# Mutating a nanobody against a bacterial nitroreductase domain

The target was a bacterial nitroreductase domain-containing protein. Its binding site combined surface loops, helical segments and a short stretch of strand.

Target sequence: MSADSSAVVDQIIRDRRTTKVLAPEPLDVPAERDWTELFEDAAWAPFHRPADASHRQGSLDGIMPWRFHVLNAKLCRELREALADREAGKIRDMLASADLLVLATWLPNPAEVSSPNLYAGSLENMEHIAAASCAIQNVLLAATARNIPNYWSSGGVLRSVDVAERLGISPAEILLGAIFLFPEQTGEGVQVVHSKLRDQRTPLPSWVHTIEEIAAVS

Starting nanobody: QVQLVESGGGLVQPGGSLRLSCAASGSISWFLYVGWYRQAPGEQRESVASMSWNGGTNYADSVKGRFTISRDNAKNTVALQMNSLKPEDTAVYYCHAARIDYYRLQQYWGQGTQVTVSS

A model of the two together, with the target as the first chain:
Amino acid sequence: MSADSSAVVDQIIRDRRTTKVLAPEPLDVPAERDWTELFEDAAWAPFHRPADASHRQGSLDGIMPWRFHVLNAKLCRELREALADREAGKIRDMLASADLLVLATWLPNPAEVSSPNLYAGSLENMEHIAAASCAIQNVLLAATARNIPNYWSSGGVLRSVDVAERLGISPAEILLGAIFLFPEQTGEGVQVVHSKLRDQRTPLPSWVHTIEEIAAVS
Amino acid sequence: QVQLVESGGGLVQPGGSLRLSCAASGSISWFLYVGWYRQAPGEQRESVASMSWNGGTNYADSVKGRFTISRDNAKNTVALQMNSLKPEDTAVYYCHAARIDYYRLQQYWGQGTQVTVSS
């Protein structure tokens, strides 16, 4: 008998939790794994508008307003070494332990801004960020369903122009998240850390407002 | 940090030409855009020409058809070819570049080079 699909979905959504796996020294590189199903699940995220033509001029020309730049475990270890002289905080220890790193970017329109802002504060860009966030959340849920510990980092040093150059990431893309996927089981000396905010979610009435009537407009 | 140094300014008669050059101390291939601004005495600094990371160009209406921006990524230089110069083109011209780094749009400015168009 299969579980009820709504119960399965609810369980996966509620099981997803911030999990950081911090290794002081590089873990062995695992056998290659096929991650295609996670990316297929991300592809089904909704989006309201296609990426602007300026973002579709090269080989990485997908219609979705996001890009994934993917490093396997070997490349995570190599990136850790390339950043050895940088302030990396916990990212250094997560590069030592990760089985996969996804640098998930979103694509601002216009790509060029002349102000000190990182991107234009427009409805279109709000929609692009939301779409890219949906793609990321699909990866987190798909990983959780497979018992893969996962973490959406804001990126720290991985947001630097140095990292973008090393990885061939377009200067017009904006990092939305560094998504770490970790081994399910680890050895001694590896620290596993969870978010403390998980249990501070406030009750439904604090953010769900049921509309009881629609007021007349004069 | 990237430094930008302009050269090629000077005195020229109306209808003449000048080529400005901007040397960058680091790679310009990773800038979101590069370009030129100018400022006449008592005026606000204004955009003259820019080039995007993908080669797209934009020009102020007052210089369209007369000025051409180009770049050479191998030499880390940005150039502005200025033809059919007019007295109103007299200004200090600044090389400008921007790139995304960490959490903000980083902007870089040269020291400026004087262009004087006078009969």

All structures and outcomes here were predicted by a model and remain unverified by experiment. Numbering runs sequentially along each chain, not by an antibody scheme.

Initially, the binder's CDR1 and CDR2 loops lay around target Glu112 and Pro171, while CDR3 reached target Leu118 and the stretch from Gly156 to Val161. Each round mutated the template, meaning the best design so far.

## Round 1: p.Tyr103Phe

With p.Tyr103Phe, predicted binding stayed put. Losing its hydroxyl, this CDR3 ring shifted from target Arg159 to the hydrophobic Leu118 and Ile174, apparently an even trade. The template was unchanged.

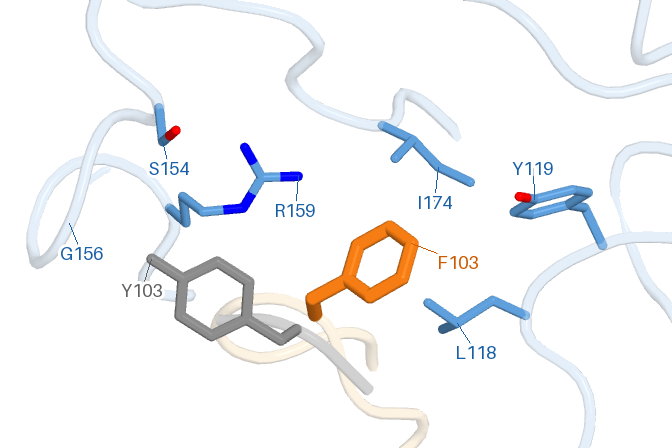
p.Tyr103Phe, old side chain in gray and new in orange, with target Leu118, Arg159 and Ile174 in blue. In every panel, a dashed line is a polar contact in that particular model; the discussion ignores those that don't recur across predictions.

## Round 2: p.Arg99Lys and p.Asp101His

The pair p.Arg99Lys and p.Asp101His gave looser predicted binding than the template. In CDR3, Lys99 added a salt bridge to target Glu165, and His101 preserved the hydrogen bond to the target's Val161 backbone. These contacts did not explain the decline, and both mutations were dropped.

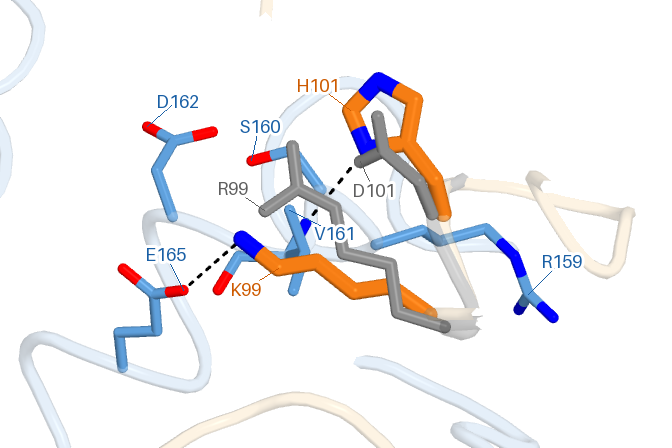
p.Arg99Lys and p.Asp101His beside target Ser160, Val161 and Glu165.

## Round 3: p.Tyr33Gln and p.Arg104Gly

For p.Tyr33Gln with p.Arg104Gly, modelled binding moved sharply downward. Tyr33 in CDR1 had rested against target Glu112 and Val113, hydrogen bonding to the latter's backbone, whereas Arg104 in CDR3 only grazed target Leu118. The variant could not be placed reliably and was discarded, with neither mutation singled out.

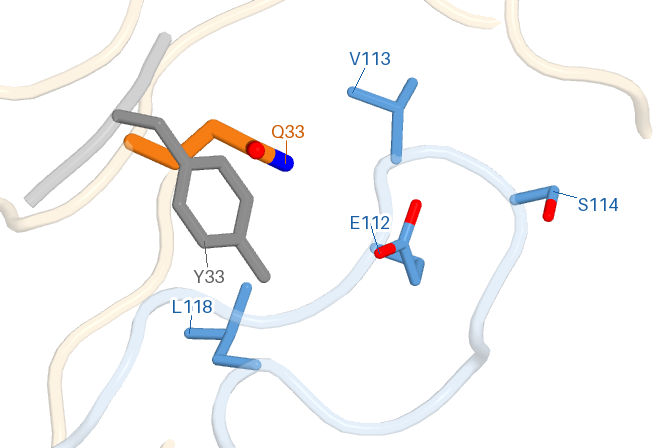
p.Tyr33Gln beside target Glu112 and Val113.

## Round 4: p.Arg99Ile and p.Ile100Trp

The variant carrying p.Arg99Ile and p.Ile100Trp was predicted to be a far weaker binder. The original CDR3 residues had leaned on target Val161 and Leu118, respectively. Lost charge or added bulk may have disrupted the fit, but no dependable complex emerged to show which. The template stood.

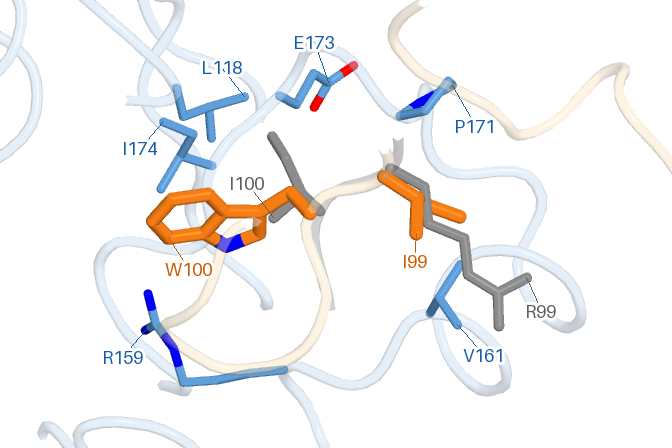
p.Arg99Ile and p.Ile100Trp near target Leu118, Val161 and Ile174.

## Round 5: p.Tyr103Asn

Introducing p.Tyr103Asn strengthened predicted binding. Asn103 still lay against target Arg159 and added a hydrogen bond to the backbone of target Leu175, although binder Ile100 lost touch with target Ile174. A small amide probably suited this strand's polar backbone better than a ring did. The variant became the template.

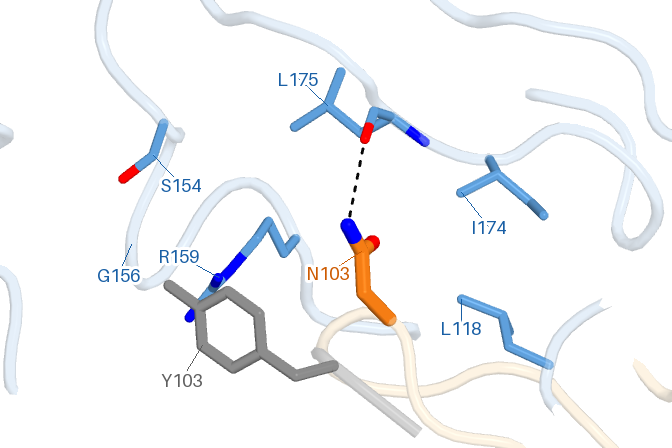
p.Tyr103Asn beside target Arg159, Ile174 and Leu175.

## Round 6: p.Asp101Leu

When p.Asp101Leu was made, computed binding fell steeply. Binder Asp101 had hydrogen bonded to the target's Val161 backbone, which a leucine side chain cannot do. That was a plausible cause, though the variant gave no trustworthy structure to inspect. Aspartate stayed.

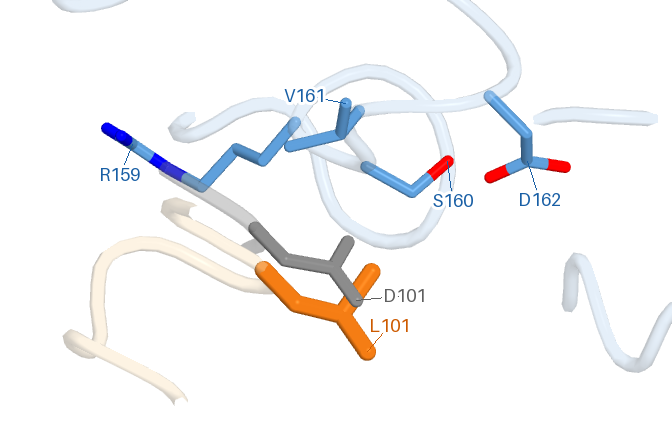
p.Asp101Leu near target Ser160 and Val161.

## Round 7: p.Phe31Gln and p.Asn103Tyr

Together, p.Phe31Gln and p.Asn103Tyr left predicted binding far looser. CDR1 position 31 merely brushed target Pro171 before and after. Restoring Tyr103 removed the hydrogen bond to target Leu175, and binder Tyr33 lost its bond to target Val113. The reversal probably contributed, but Phe31 may also have supported its own loop. Neither mutation was kept.

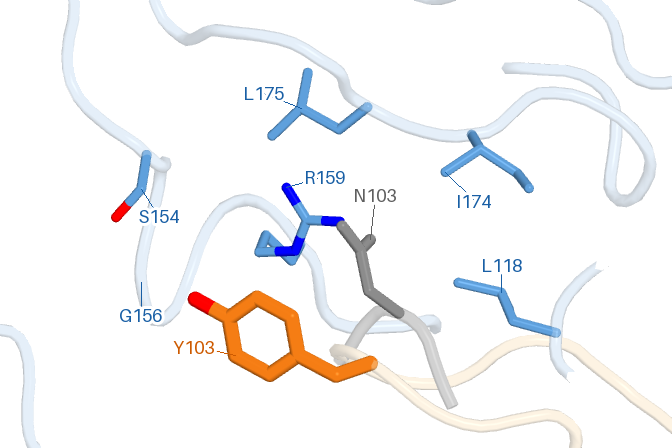
p.Asn103Tyr beside target Arg159 and Leu175.

## Round 8: p.Ile100Ser and p.Asp101Gly

With p.Ile100Ser and p.Asp101Gly, the predicted direction of binding was steeply downward. The pair removed the CDR3 side chains that had met target Leu118 and Val161, and glycine may have made the loop floppier. No credible bound arrangement resulted, and the template remained.

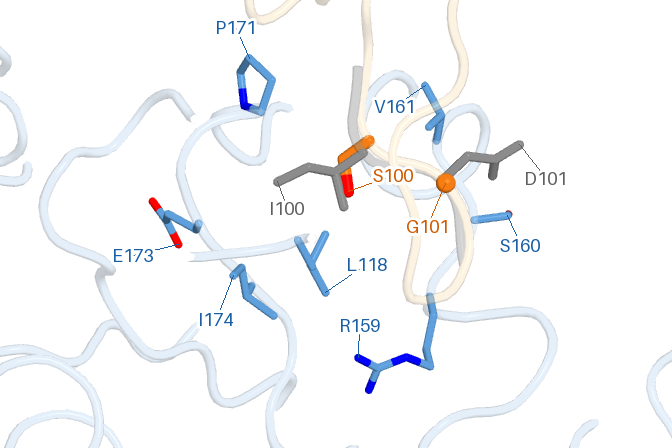
p.Ile100Ser and p.Asp101Gly near target Leu118 and Val161.

## Round 9: p.Leu105Phe

The p.Leu105Phe variant was modelled as a weaker binder than the template. In CDR3, leucine had touched target Pro116 and Asn117, while phenylalanine touched Pro116 and Leu118. Binder Tyr33 gained a hydrogen bond to the target's Ala111 backbone, so the contacts offered no clear explanation. Leucine was retained.

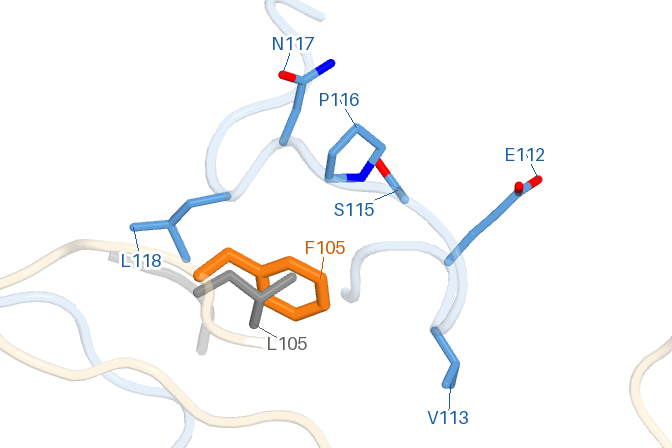
p.Leu105Phe beside target Pro116, Asn117 and Leu118.

## Round 10: p.Tyr33Gln and p.Asn54Ser

Combining p.Tyr33Gln and p.Asn54Ser left predicted binding about as it was. Gln33 touched target Val113 without tyrosine's hydrogen bond, and CDR2 position 54 lost its bond to the target's Ser54 backbone. New contacts may have compensated: binder Trp30 bonded to the target's Ile169 backbone, and binder Leu32 and Leu105 met target Val113.

This cast suspicion on p.Arg104Gly in round 3, although the backgrounds differed. The template did not change.

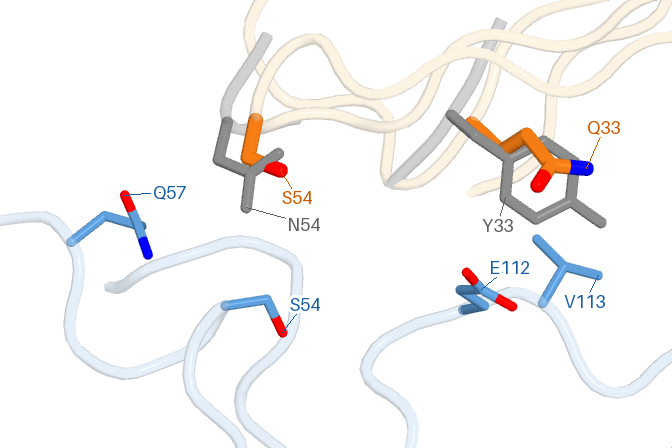
p.Tyr33Gln and p.Asn54Ser near target Ser54, Glu112 and Val113.

## Round 11: p.Asp101Glu

On making p.Asp101Glu, expected binding went down sharply. Glutamate still touched target Val161 but lost the hydrogen bond to its backbone, and binder Tyr102 slipped off target Val157. Since the charge was unchanged, side-chain length probably mattered. The mutation was dropped.

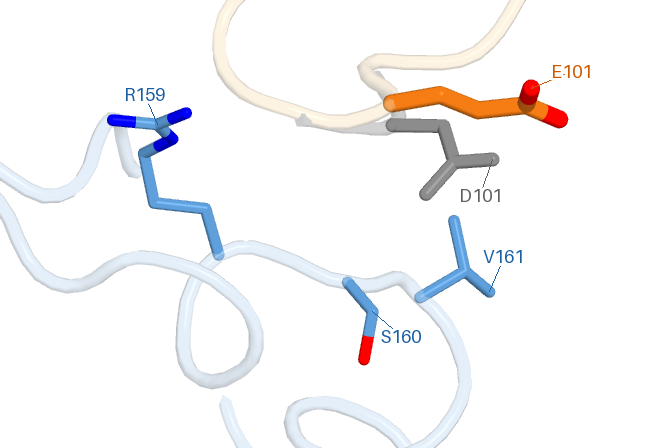
p.Asp101Glu beside target Arg159, Ser160 and Val161.

## Round 12: p.Asn103Asp

The binder with p.Asn103Asp was predicted to hold more loosely. Asp103 lost the bond to target Leu175 and only skimmed target Leu118 and Arg159. Asparagine can donate a hydrogen bond to a backbone carbonyl, while the similarly shaped aspartate ordinarily cannot, which may explain the difference. Asparagine stayed.

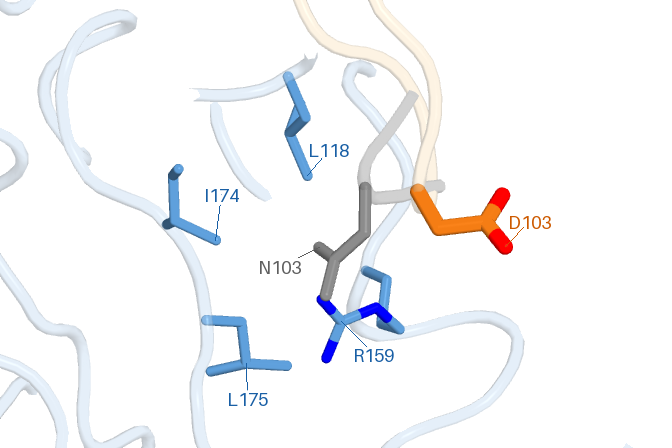
p.Asn103Asp near target Leu118, Arg159 and Leu175.

## Round 13: p.Ser29Lys

For p.Ser29Lys, computed binding moved upward. Serine in CDR1 had scarcely reached target Pro171, and lysine found no lasting partner, though binder Trp53 gained contact with target His55. Any benefit seemed indirect, since lysine's own contacts did not explain it. The mutation joined the template.

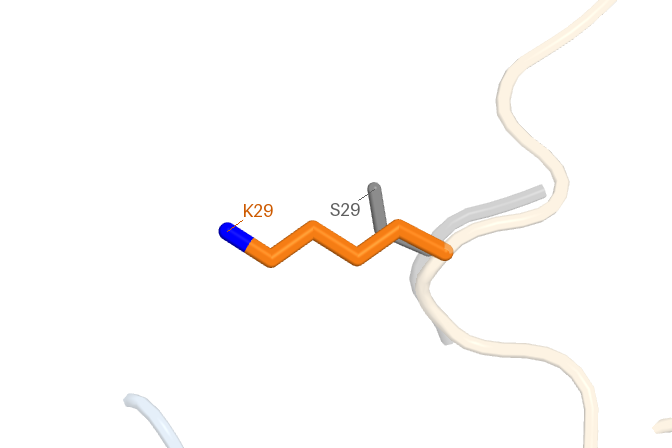
p.Ser29Lys, with no target residue close enough to draw.

## Round 14: p.Trp30Met and p.Gln107Glu

The variant with p.Trp30Met and p.Gln107Glu was a stronger predicted binder. In CDR1, flexible Met30 kept tryptophan's contacts with target Glu165 and Pro171 and exchanged Gly168 for Val161 and Ala164. In CDR3, Glu107 settled against target Ser115 and hydrogen bonded to its backbone, where glutamine had made only glancing contact.

Binder Ser27 and Ser52 gained hydrogen bonds to target Glu165 and Glu112, respectively, while some packing was lost, including that of binder Trp53 on target His55. Both mutations entered the template, and neither could be credited alone.

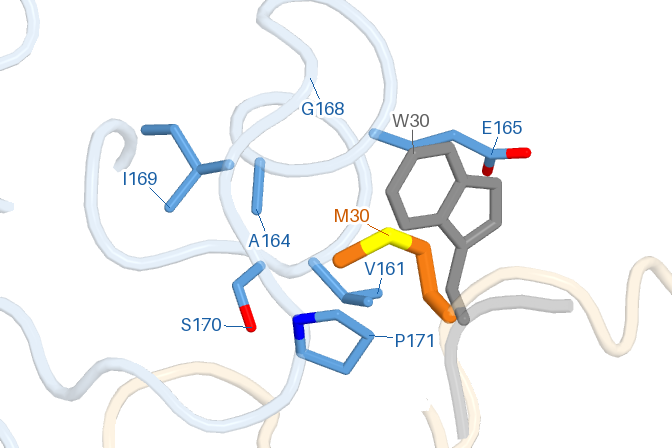
p.Trp30Met beside target Val161, Ala164, Glu165 and Pro171.

## Round 15: p.Tyr102Ile and p.Leu105Trp

Introducing p.Tyr102Ile and p.Leu105Trp greatly weakened modelled binding. In CDR3, Ile102 kept the backbone-to-backbone bond with target Arg159 but lost tyrosine's hydrogen bond to Arg86 and its packing against Val157 and Arg159. Trp105 traded leucine's packing along target Val113 to Ser115 for a bond to the Ser115 backbone. Either mutation could have been responsible, and both were discarded.

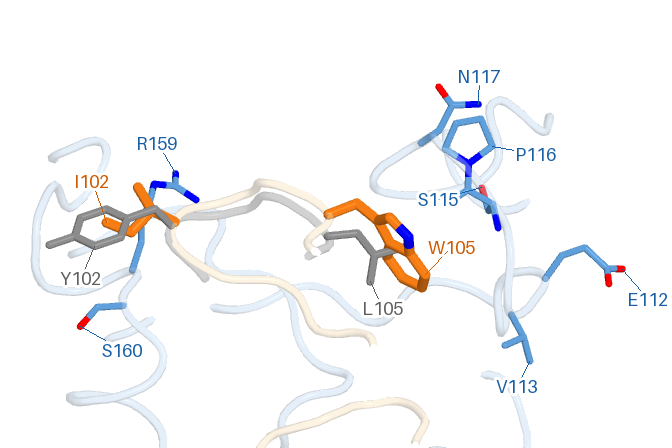
p.Tyr102Ile and p.Leu105Trp near target Val113, Ser115 and Arg159.

## Round 16: p.Trp53His and p.Tyr102Leu

With p.Trp53His and p.Tyr102Leu, predicted binding went down. In CDR2, the smaller His53 retained target Pro171 and Ala172 but gave up Ser54, Ala111, Glu112 and a hydrogen bond to Ser170. Leu102, like isoleucine, missed target Arg86 and Val157. Both large aromatics plausibly supplied useful reach, though neither was tested alone. The template stood.

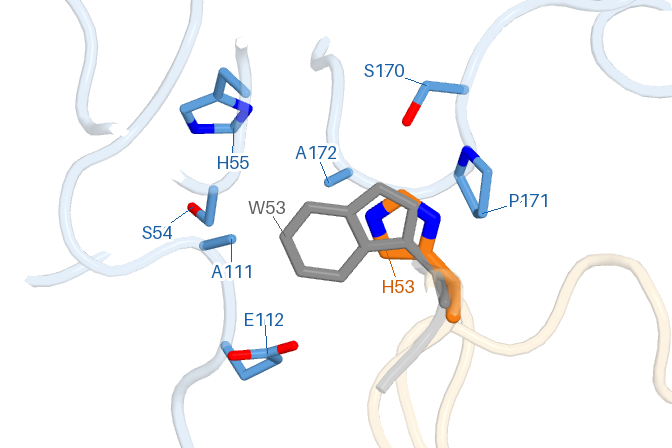
p.Trp53His beside target Ala111, Ser170, Pro171 and Ala172.

## Round 17: p.Leu32Ala

The p.Leu32Ala binder was expected to be looser than the template. The shortened CDR1 side chain still touched target Ala172 but no longer Glu112, and binder Ser27 and Ser52 lost their hydrogen bonds to the target. A new salt bridge from binder Lys29 to target Glu165 apparently did not compensate. Leucine was kept.

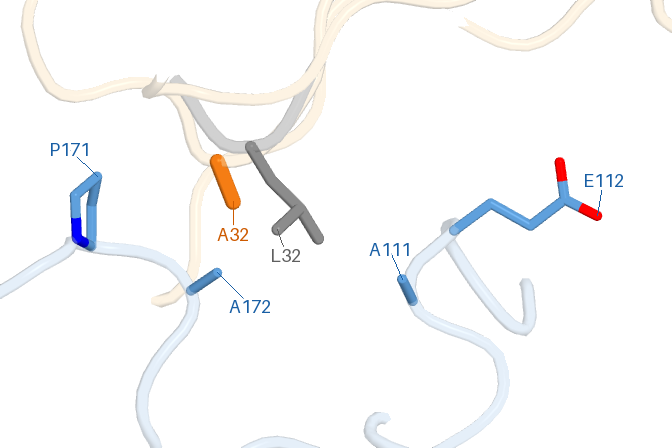
p.Leu32Ala near target Glu112 and Ala172.

## Round 18: p.Asp101Tyr

For p.Asp101Tyr, predicted binding headed far downward. A bulky ring probably could not reproduce aspartate's close bond to the target's Val161 backbone, although the variant's placement was too uncertain to confirm this. It was not carried forward.

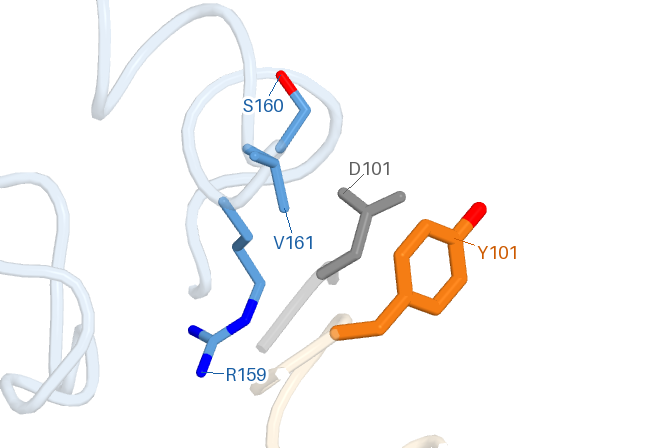
p.Asp101Tyr beside target Arg159, Ser160 and Val161.

## The final design

The best design came from round 14 and carried p.Ser29Lys, p.Trp30Met, p.Tyr103Asn and p.Gln107Glu. Its predicted binding was far better than the starting nanobody's, and its interface was modelled with confidence.

Final sequence: QVQLVESGGGLVQPGGSLRLSCAASGSIKMFLYVGWYRQAPGEQRESVASMSWNGGTNYADSVKGRFTISRDNAKNTVALQMNSLKPEDTAVYYCHAARIDYNRLQEYWGQGTQVTVSS

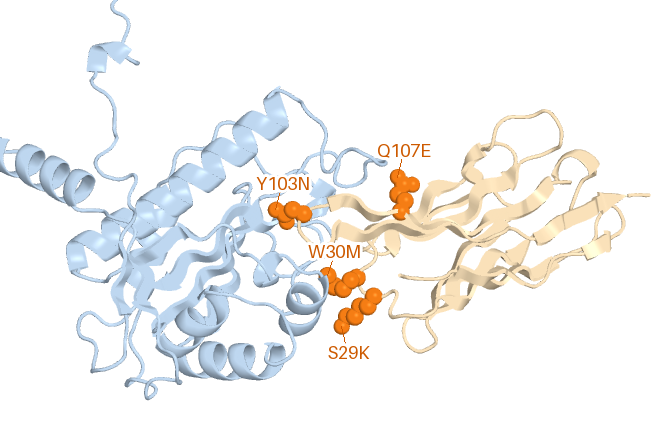
The whole final complex, target in pale blue and binder in pale orange, with side chains that differ from the start as orange spheres.

## What this target wants from a binder

The predictions favored short polar CDR3 side chains that reached the target's backbone: Asp101 for target Val161 and Asn103 for target Leu175. Between them, binder Tyr102 linked target Arg86 with the stretch around Arg159, while binder Ile100 and Leu105 supplied aliphatic packing on the target loop from Val113 to Leu118.

In the other binder loops, the preferred design covered target Glu112 and Ala172 with the sizeable hydrophobic Leu32 and Trp53. Flexible Met30 and the hydrogen-bond acceptor Glu107 were favored as a pair, and Lys29 without an evident partner.

The predictions argued against lengthening or replacing binder Asp101, putting aspartate at 103, shrinking Leu32 or placing an aromatic ring at 105. Paired mutations also suggested caution about replacing binder Trp53, Ile100, Tyr102 or Arg104. Preserving the fit to the target's backbone appeared to count for more than adding a salt bridge to its Glu165.